The target was the enamine deaminase RidA from Pseudomonadota.

Target sequence: MTAKRQNISSGSKFEEAFGYSRAVKVGETVYISGTIGMNFATGEVSADPVEQLRQVIRNIEPALKEAGSSLKDVVQITTYVTAPEVFQAIGPELGKIFGDIRPTNAALVVAFPVPDVTVEISATAVIGCGS

Starting minibinder sequence: GRDLTDEELRRALERLKRVFRRAARRHGLTLRFSPDSIAELIRMAARGSLRNADSFSPFLRDYAAEIRRLARAIARYVERKYYPGQ

Structure prediction before any mutation:
Amino acid sequence: MTAKRQNISSGSKFEEAFGYSRAVKVGETVYISGTIGMNFATGEVSADPVEQLRQVIRNIEPALKEAGSSLKDVVQITTYVTAPEVFQAIGPELGKIFGDIRPTNAALVVAFPVPDVTVEISATAVIGCGS
Amino acid sequence: GRDLTDEELRRALERLKRVFRRAARRHGLTLRFSPDSIAELIRMAARGSLRNADSFSPFLRDYAAEIRRLARAIARYVERKYYPGQ
Repeated sequence: MTAKRQNISSGSKFEEAFGYSRAVKVGETVYISGTIGMNFATGEVSADPVEQLRQVIRNIEPALKEAGSSLKDVVQITTYVTAPEVFQAIGPELGKIFGDIRPTNAALVVAFPVPDVTVEISATAVIGCGS
Repeated sequence: GRDLTDEELRRALERLKRVFRRAARRHGLTLRFSPDSIAELIRMAARGSLRNADSFSPFLRDYAAEIRRLARAIARYVERKYYPGQ
């Protein structure tokens, strides 16, 4: 018996054009694409990396909800930042958001092609594991 | 035909990625390529938000004209292909 795949879209035609999904659910596992801290409705990116982290979470939560999941089910994240100082700045807020969840985390220093973006997260969730 | 147009889109994306890699290598940076980031850059070009070199991340400024040209071409192609209603 093979677990059924569900591709979860944000509605963007670019997902179709570039062959990617906001998230993919396979069985009880949800894989979330790398998500930047931009308000996709307005195109705005906060100068405050803590606010960018909050926006990343707001961008991820709808896909988790569509999968039948939530942040409490997140088991793994990869955190991409533009500098060590950015990670230091968001660290307390990561602790606030994930302090009771405690997913695995790798933090990497990278450059982004989108201007002003300093924070991106990719994530994996296992539905119901945080109950 | 339009299938070849899809291949042209793929080639334009690869050229854009090569420009980003060259720019990142020149500045000693590790580049993060997520499709989400690339899609948003292309939307910015389509909206006219990338007007000059100062609109770009600092490591990309010397490549701004090439990036803008490629991103606009990709945006027009996607718009023509995926937004029927004319």

All structures here were computer models, and every effect on binding was predicted from them, not measured.

## Trial 1: S37Y and Y82N

Pairing S37Y in the binder's second helix with Y82N in its third made a poorer predicted binder than the starting design. Y37 reached beyond target P113 to F112 and V114, but the smaller N82 kept only target K13, giving up E16 and A17. Binder R43 also lost its hydrogen bond to target S12. The losses may have outweighed the gains, though neither replacement was tested alone.

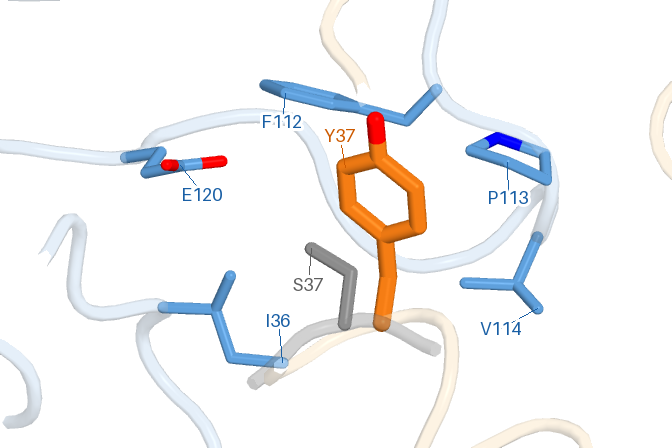
S37Y near target F112, P113 and V114, with the old side chain in gray, the new one in orange and target residues in blue. Here and below, any dashes link polar atoms that lie close in one sampled model; a bond that most other predictions lack is treated as absent in the text.

## Trial 2: S34R

S34R, just before the second helix, produced a far poorer predicted binder. The serine had donated a hydrogen bond to target E120, and the variant could not be placed reliably on the target. Arginine might seem a natural partner for glutamate, but this spot probably had too little room for so long a side chain.

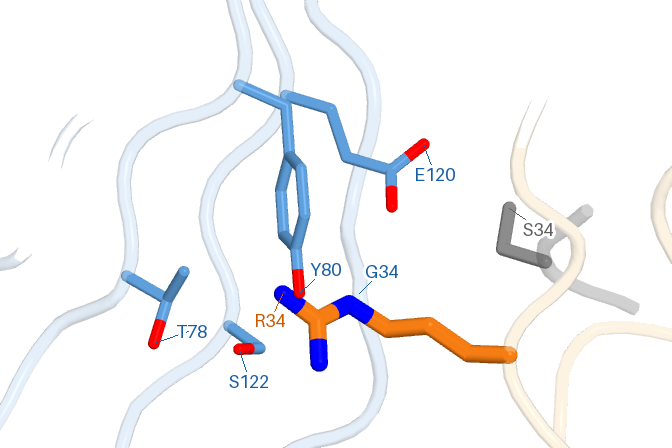
S34R laid onto the earlier design's pose, near target Y80 and E120.

## Trial 3: R32I and I74F

With R32I in a loop and I74F in the third helix, the design was a much poorer predicted binder. R32 had formed a salt bridge with target E120, hydrogen-bonded to Y80 and lain against V110 and F112, while its backbone paired with that of A111. Binder I74 had touched target F18. No dependable pose emerged. Isoleucine cannot supply arginine's charge or side-chain hydrogen bonds, a plausible cause, although added bulk at position 74 could also have mattered.

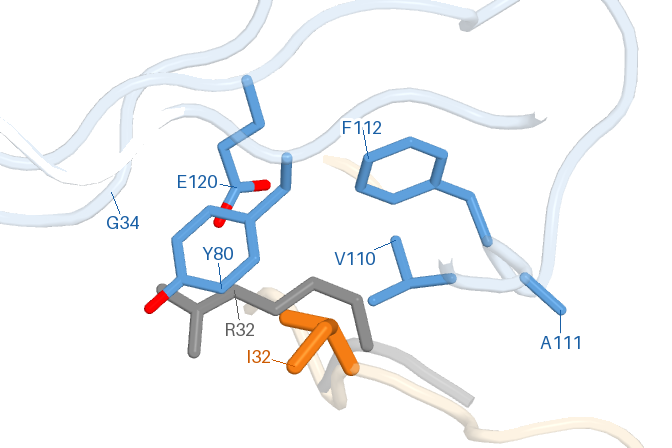
R32I beside target Y80, V110, F112 and E120.

## Trial 4: L50F, F56N and F59S

The loop replacements L50F, F56N and F59S gave a far poorer predicted binder. L50 and F56 had only grazed target P115, whereas F59 had rested against target A111 and F112. The variant's placement was uncertain. Trading two aromatic rings for small polar groups may have removed hydrophobic support from the interface or from the binder's own fold.

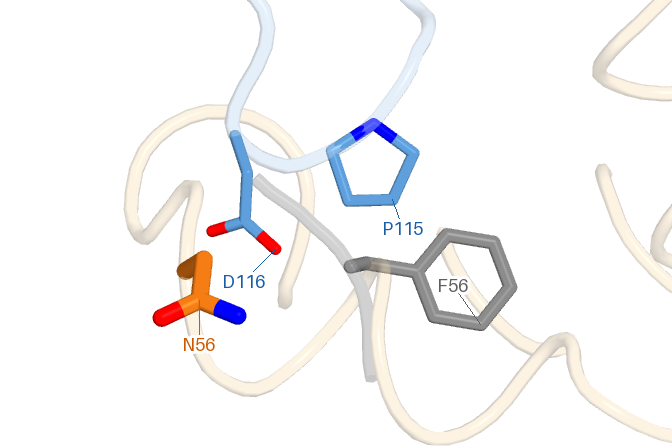
F56N overlaid on the earlier design's pose, near target P115 and D116.

## Trial 5: V78F

V78F in the third helix left the design neither a better nor a poorer predicted binder. Valine had contacted target F14, and the larger ring added K13, A17 and F18. Meanwhile, binder A39, I42 and I74 all lost contact with target F18, so the ring seemed to redistribute the packing without improving it. The starting sequence remained the best design so far.

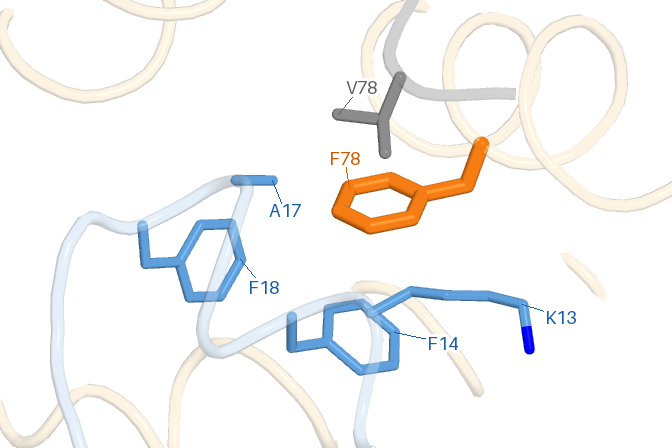
V78F against target K13, F14, A17 and F18.

## Trial 6: F20D, L31Y and E40I

Together, F20D, L31Y and E40I made a much poorer predicted binder. F20, in the first helix, had leaned on target P113, and loop residue L31 had skimmed A111 and P113. E40, in the second helix, had met target I36, M38 and F40. Placing aspartate's charge in a hydrophobic spot was a likely problem, but without a trustworthy pose or separate tests, the cause stayed open.

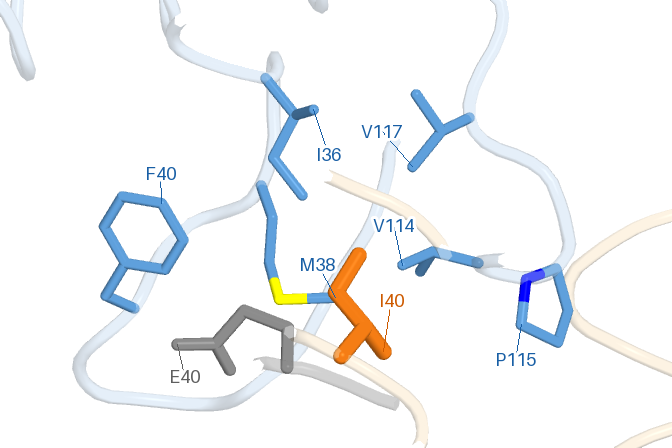
E40I laid onto the earlier design's pose, near target I36, M38 and F40.

## Trial 7: P35M, D36M and L41A

Changing the second helix with P35M, D36M and L41A resulted in a far poorer predicted binder. P35 had sat against target Y20, while D36 had hydrogen-bonded to that tyrosine and formed a salt bridge with target R22. L41 had lightly touched target P113 through P115. The variant found no convincing position. Methionine cannot reproduce aspartate's polar interactions, and losing proline may also have altered the start of the helix.

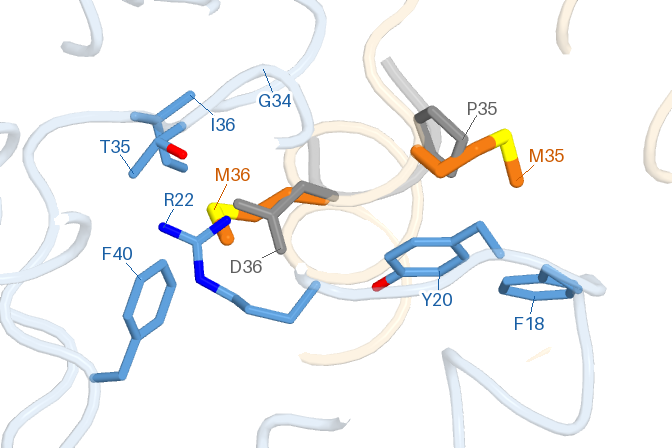
D36M and P35M near target Y20, R22 and I36.

## Trial 8: S34T, F56Y and V78L

The variant carrying S34T, F56Y and V78L was a far poorer predicted binder. The original residues had, respectively, hydrogen-bonded to target E120, brushed P115 and contacted F14. All three replacements were chemically mild, and with no reliable model of the new complex, the contacts did not explain so large a drop. A tight fit around binder position 34 would be consistent with both this trial and trial 2.

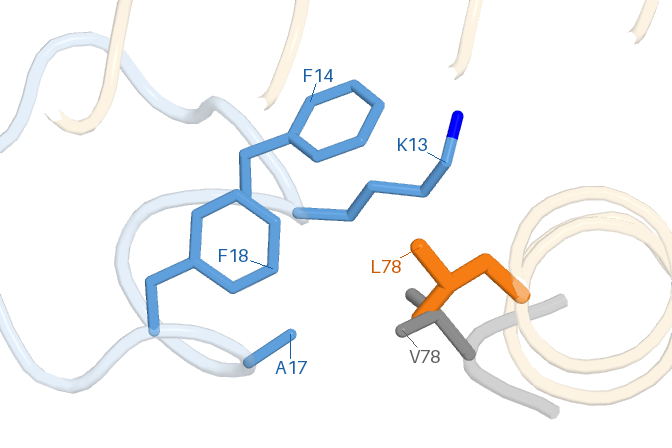
V78L beside target K13, F14, A17 and F18.

## Trial 9: D36R and S57W

Combining D36R with the loop replacement S57W yielded a much poorer predicted binder. D36 had paired with target R22, and S57 had hydrogen-bonded to the backbone of target F112. The new pose was too uncertain to interpret. Arginine would have brought one positive charge toward another, and tryptophan may have crowded the loop, so either could have contributed.

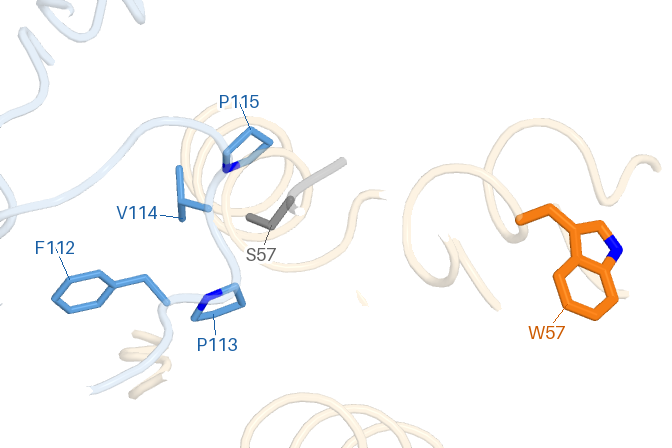
S57W overlaid on the earlier design's pose, beside target F112 through P115.

## Trial 10: L9F and F33L

L9F in the first helix and F33L in the following loop made a far better predicted binder. L9 had scarcely reached target A17, but F9 settled against both A17 and F18. F33 had lacked any stable target contact, while L33 met target P113. Binder L41 also gained contact with target V114, and binder S57 added a hydrogen bond to the P113 backbone.

Improved hydrophobic fit at two separate patches probably explained the gain, though the share due to each replacement was unknown. Both were carried forward in the best design so far.

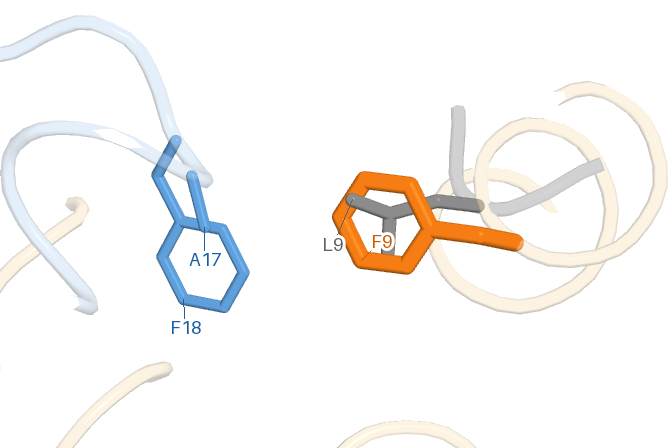
L9F beside target A17 and F18.

## Trial 11: S49K

Adding S49K gave a predicted binder about equal to the best design so far. This loop serine had made no consistent contact, and lysine only brushed target T42. Binder L41 picked up target P113. Position 49 probably lay too near the rim to matter much, and the lysine was not kept.

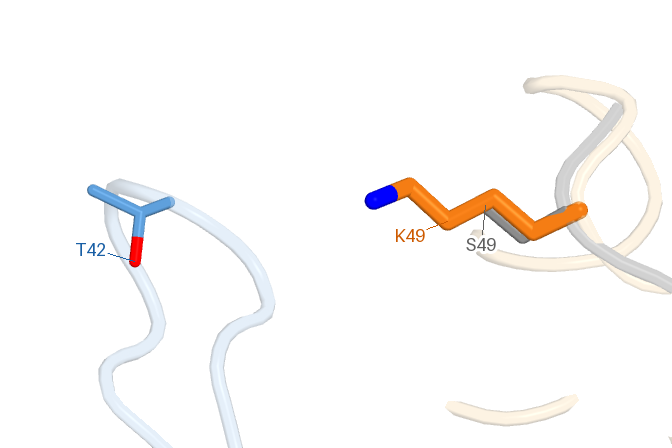
S49K near target T42.

## Trial 12: E40G

With E40G in the second helix, the design became a better predicted binder. Glutamate had pressed against target I36, M38 and F40, which glycine hardly reached. Its neighbours gained contacts there instead: binder D36 with target I36 and F40, and binder R43 with target M38. Binder S57 lost its hydrogen bonds to the target backbone.

Glycine usually destabilizes a helix, but removing a charged group from this hydrophobic patch and letting nearby residues settle may have been worth the cost. E40G joined the best design so far.

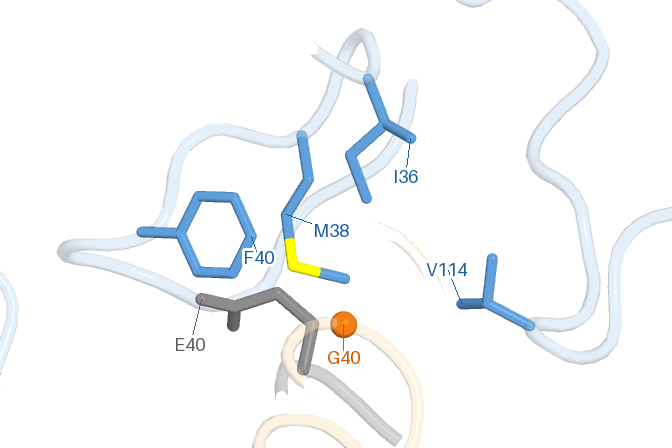
E40G facing target I36, M38, F40 and V114.

## Trial 13: D36E and S37T

D36E and S37T produced a comparable predicted binder. E36 preserved the salt bridge to target R22 and the hydrogen bonds to Y20 and the I36 backbone. T37 kept target P113 and added F112 and V114. Retaining the carboxylate probably explained why position 36 tolerated this change. The extra packing brought no evident benefit, and neither replacement was retained.

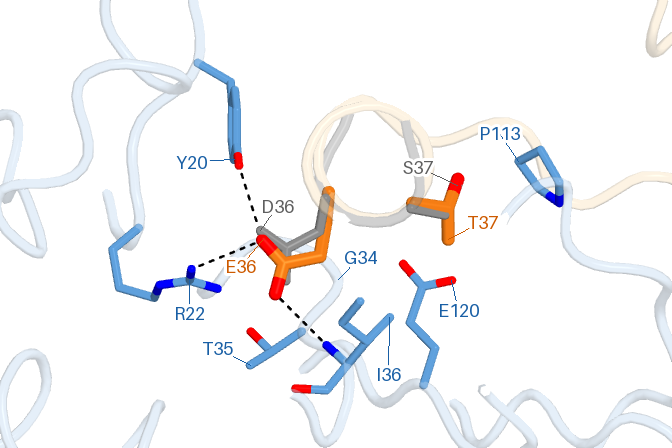
D36E and S37T near target Y20, R22, I36 and P113.

## Trial 14: S57P

On its own, S57P made neither a better nor a poorer predicted binder. By this stage the serine only skimmed target F112, V114 and P115, while proline rested more fully on P115. With the serine's hydrogen bonds already gone, there was perhaps little to lose. The best design so far stayed unchanged.

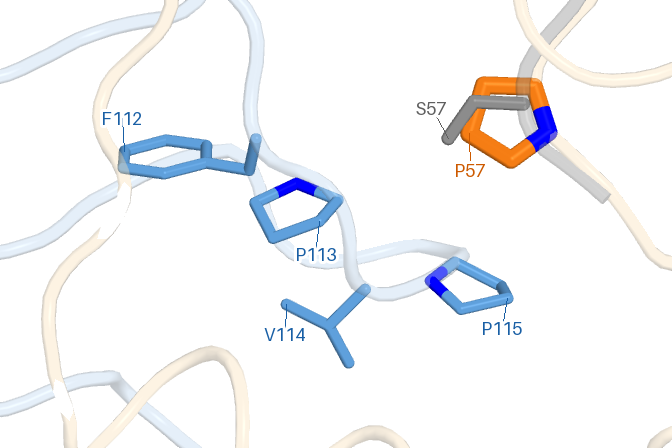
S57P alongside target F112 through P115.

## Trial 15: L29Q and R47K

After L29Q and R47K, the design was much the same as a predicted binder. Loop residue Q29 touched target A111 just as leucine had. In the second helix, K47 kept arginine's hydrogen bond to the backbone of target G43 but lost the one to T42. The new side chains apparently did most of the same work, and neither was adopted.

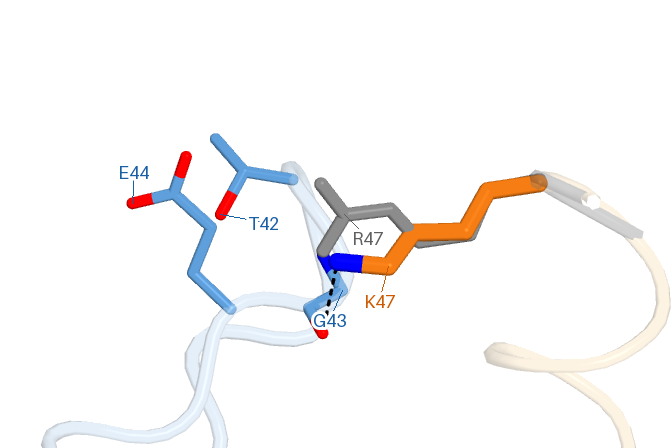
R47K near target T42, G43 and E44.

## Trial 16: F20I, S57P and Y83G

The combination of F20I, S57P and Y83G was a better predicted binder. I20 maintained the hydrophobic contact with target P113, and P57 lay against both P113 and P115. G83 gave up most of tyrosine's contact with target K13, but the backbone of binder G85 gained a hydrogen bond to that lysine. Binder R43 hydrogen-bonded to target S12 and traded M38 for F40, while binder D36 and L41 lost some packing.

Since S57P alone had changed little, the gain presumably needed at least one of its companions, perhaps through a more flexible tail. All three entered the best design so far.

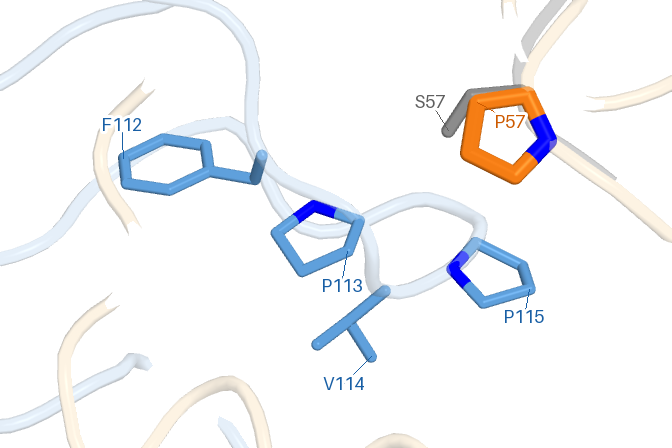
S57P near target P113, V114 and P115.

## Trial 17: L31V, S55G and P58E

The loop replacements L31V, S55G and P58E led to an essentially equivalent predicted binder. Before and after, position 31 only grazed target A111 and P113, position 55 just reached target P115, and position 58 had no lasting contact. These side chains seemed to contribute little to the interface, and the changes were not carried forward.

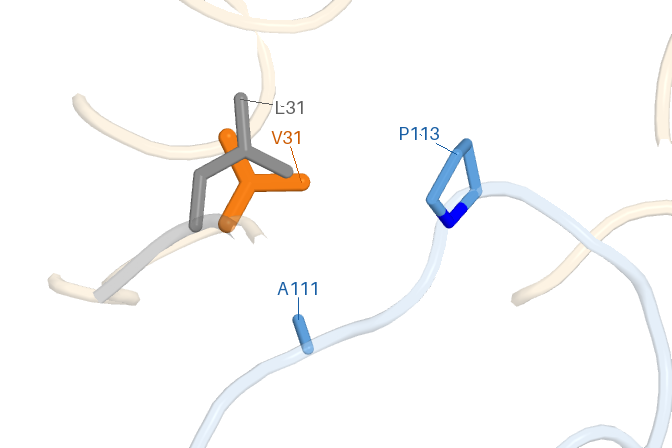
L31V near target A111 and P113.

## Trial 18: I42W, F59D and Q86E

Introducing I42W, F59D and Q86E made a far poorer predicted binder. W42, in the second helix, still contacted target F14 and F18, and terminal E86 still touched target F40. D59, however, lost phenylalanine's hold on target A111 and F112. Binder F9 also parted from target F18, and binder P57 from target P113. Both hydrophobic patches seemed disturbed, despite new contacts from binder L41 and R43.

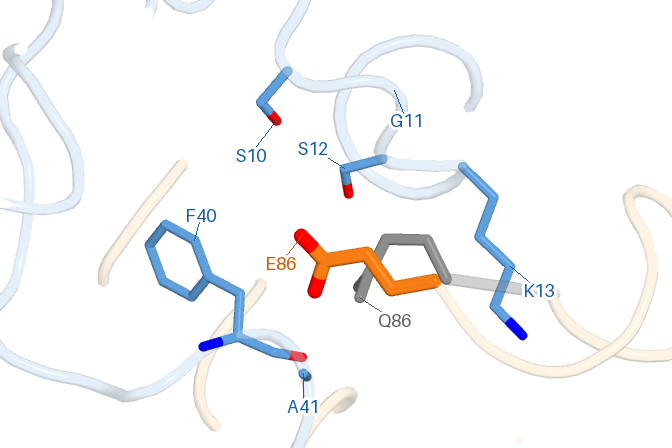
Q86E near target S12, K13 and F40.

## Trial 19: F59D

F59D alone gave a poorer predicted binder than the best design so far. Contact with target A111 and F112 vanished again, as did that between binder P57 and target P113, and gains elsewhere did not compensate. A short, charged side chain was probably a poor cover for this nonpolar surface. The drop was smaller than in trial 18, suggesting that I42W, Q86E or both had added to the cost there.

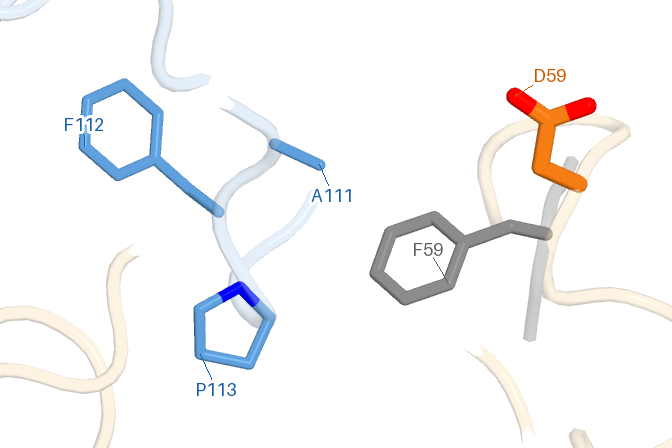
F59D near target A111, F112 and P113.

## What the predictions favored

The best design overall came from trial 16 and carried L9F, F20I, F33L, E40G, S57P and Y83G. It was a far better predicted binder than the starting design, with a confidently modelled interface.

Final sequence: GRDLTDEEFRRALERLKRVIRRAARRHGLTLRLSPDSIAGLIRMAARGSLRNADSFPPFLRDYAAEIRRLARAIARYVERKYGPGQ

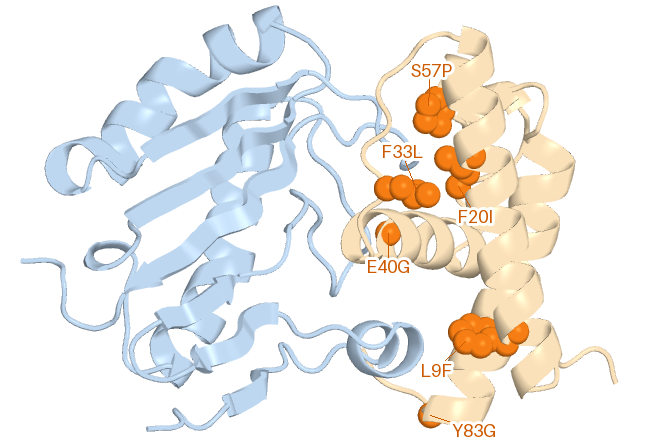
The whole final complex, with the target in pale blue, the binder in pale orange and side chains that differ from the start as orange spheres.

The predictions favored hydrophobic cover over two target patches. Around target F14 and F18, this came from binder F9, L13, I38, A39, I42, I74 and V78. Along target A111 through P115, it came from residues including binder I20, L33, M44, P57, F59 and L60, with the most direct evidence for F59. Fit seemed to count for more than size, since a larger ring at position 78 brought no gain.

Between the patches, the favored designs kept a precise polar set: binder R32 for target Y80 and E120, a small serine at 34 for E120, and an acidic side chain at 36 for target Y20 and R22. The backbones of binder T30 and R32 paired with target A111. At binder position 40, facing target I36, M38 and F40, glycine was preferred to glutamate, while positions 29, 47, 49, 55 and 58 tolerated the changes tried.

The clearest things to avoid were arginine at binder position 34 and aspartate at 59. Combined replacements also argued, less directly, against removing R32, losing the acid at 36 or putting a charge at 20.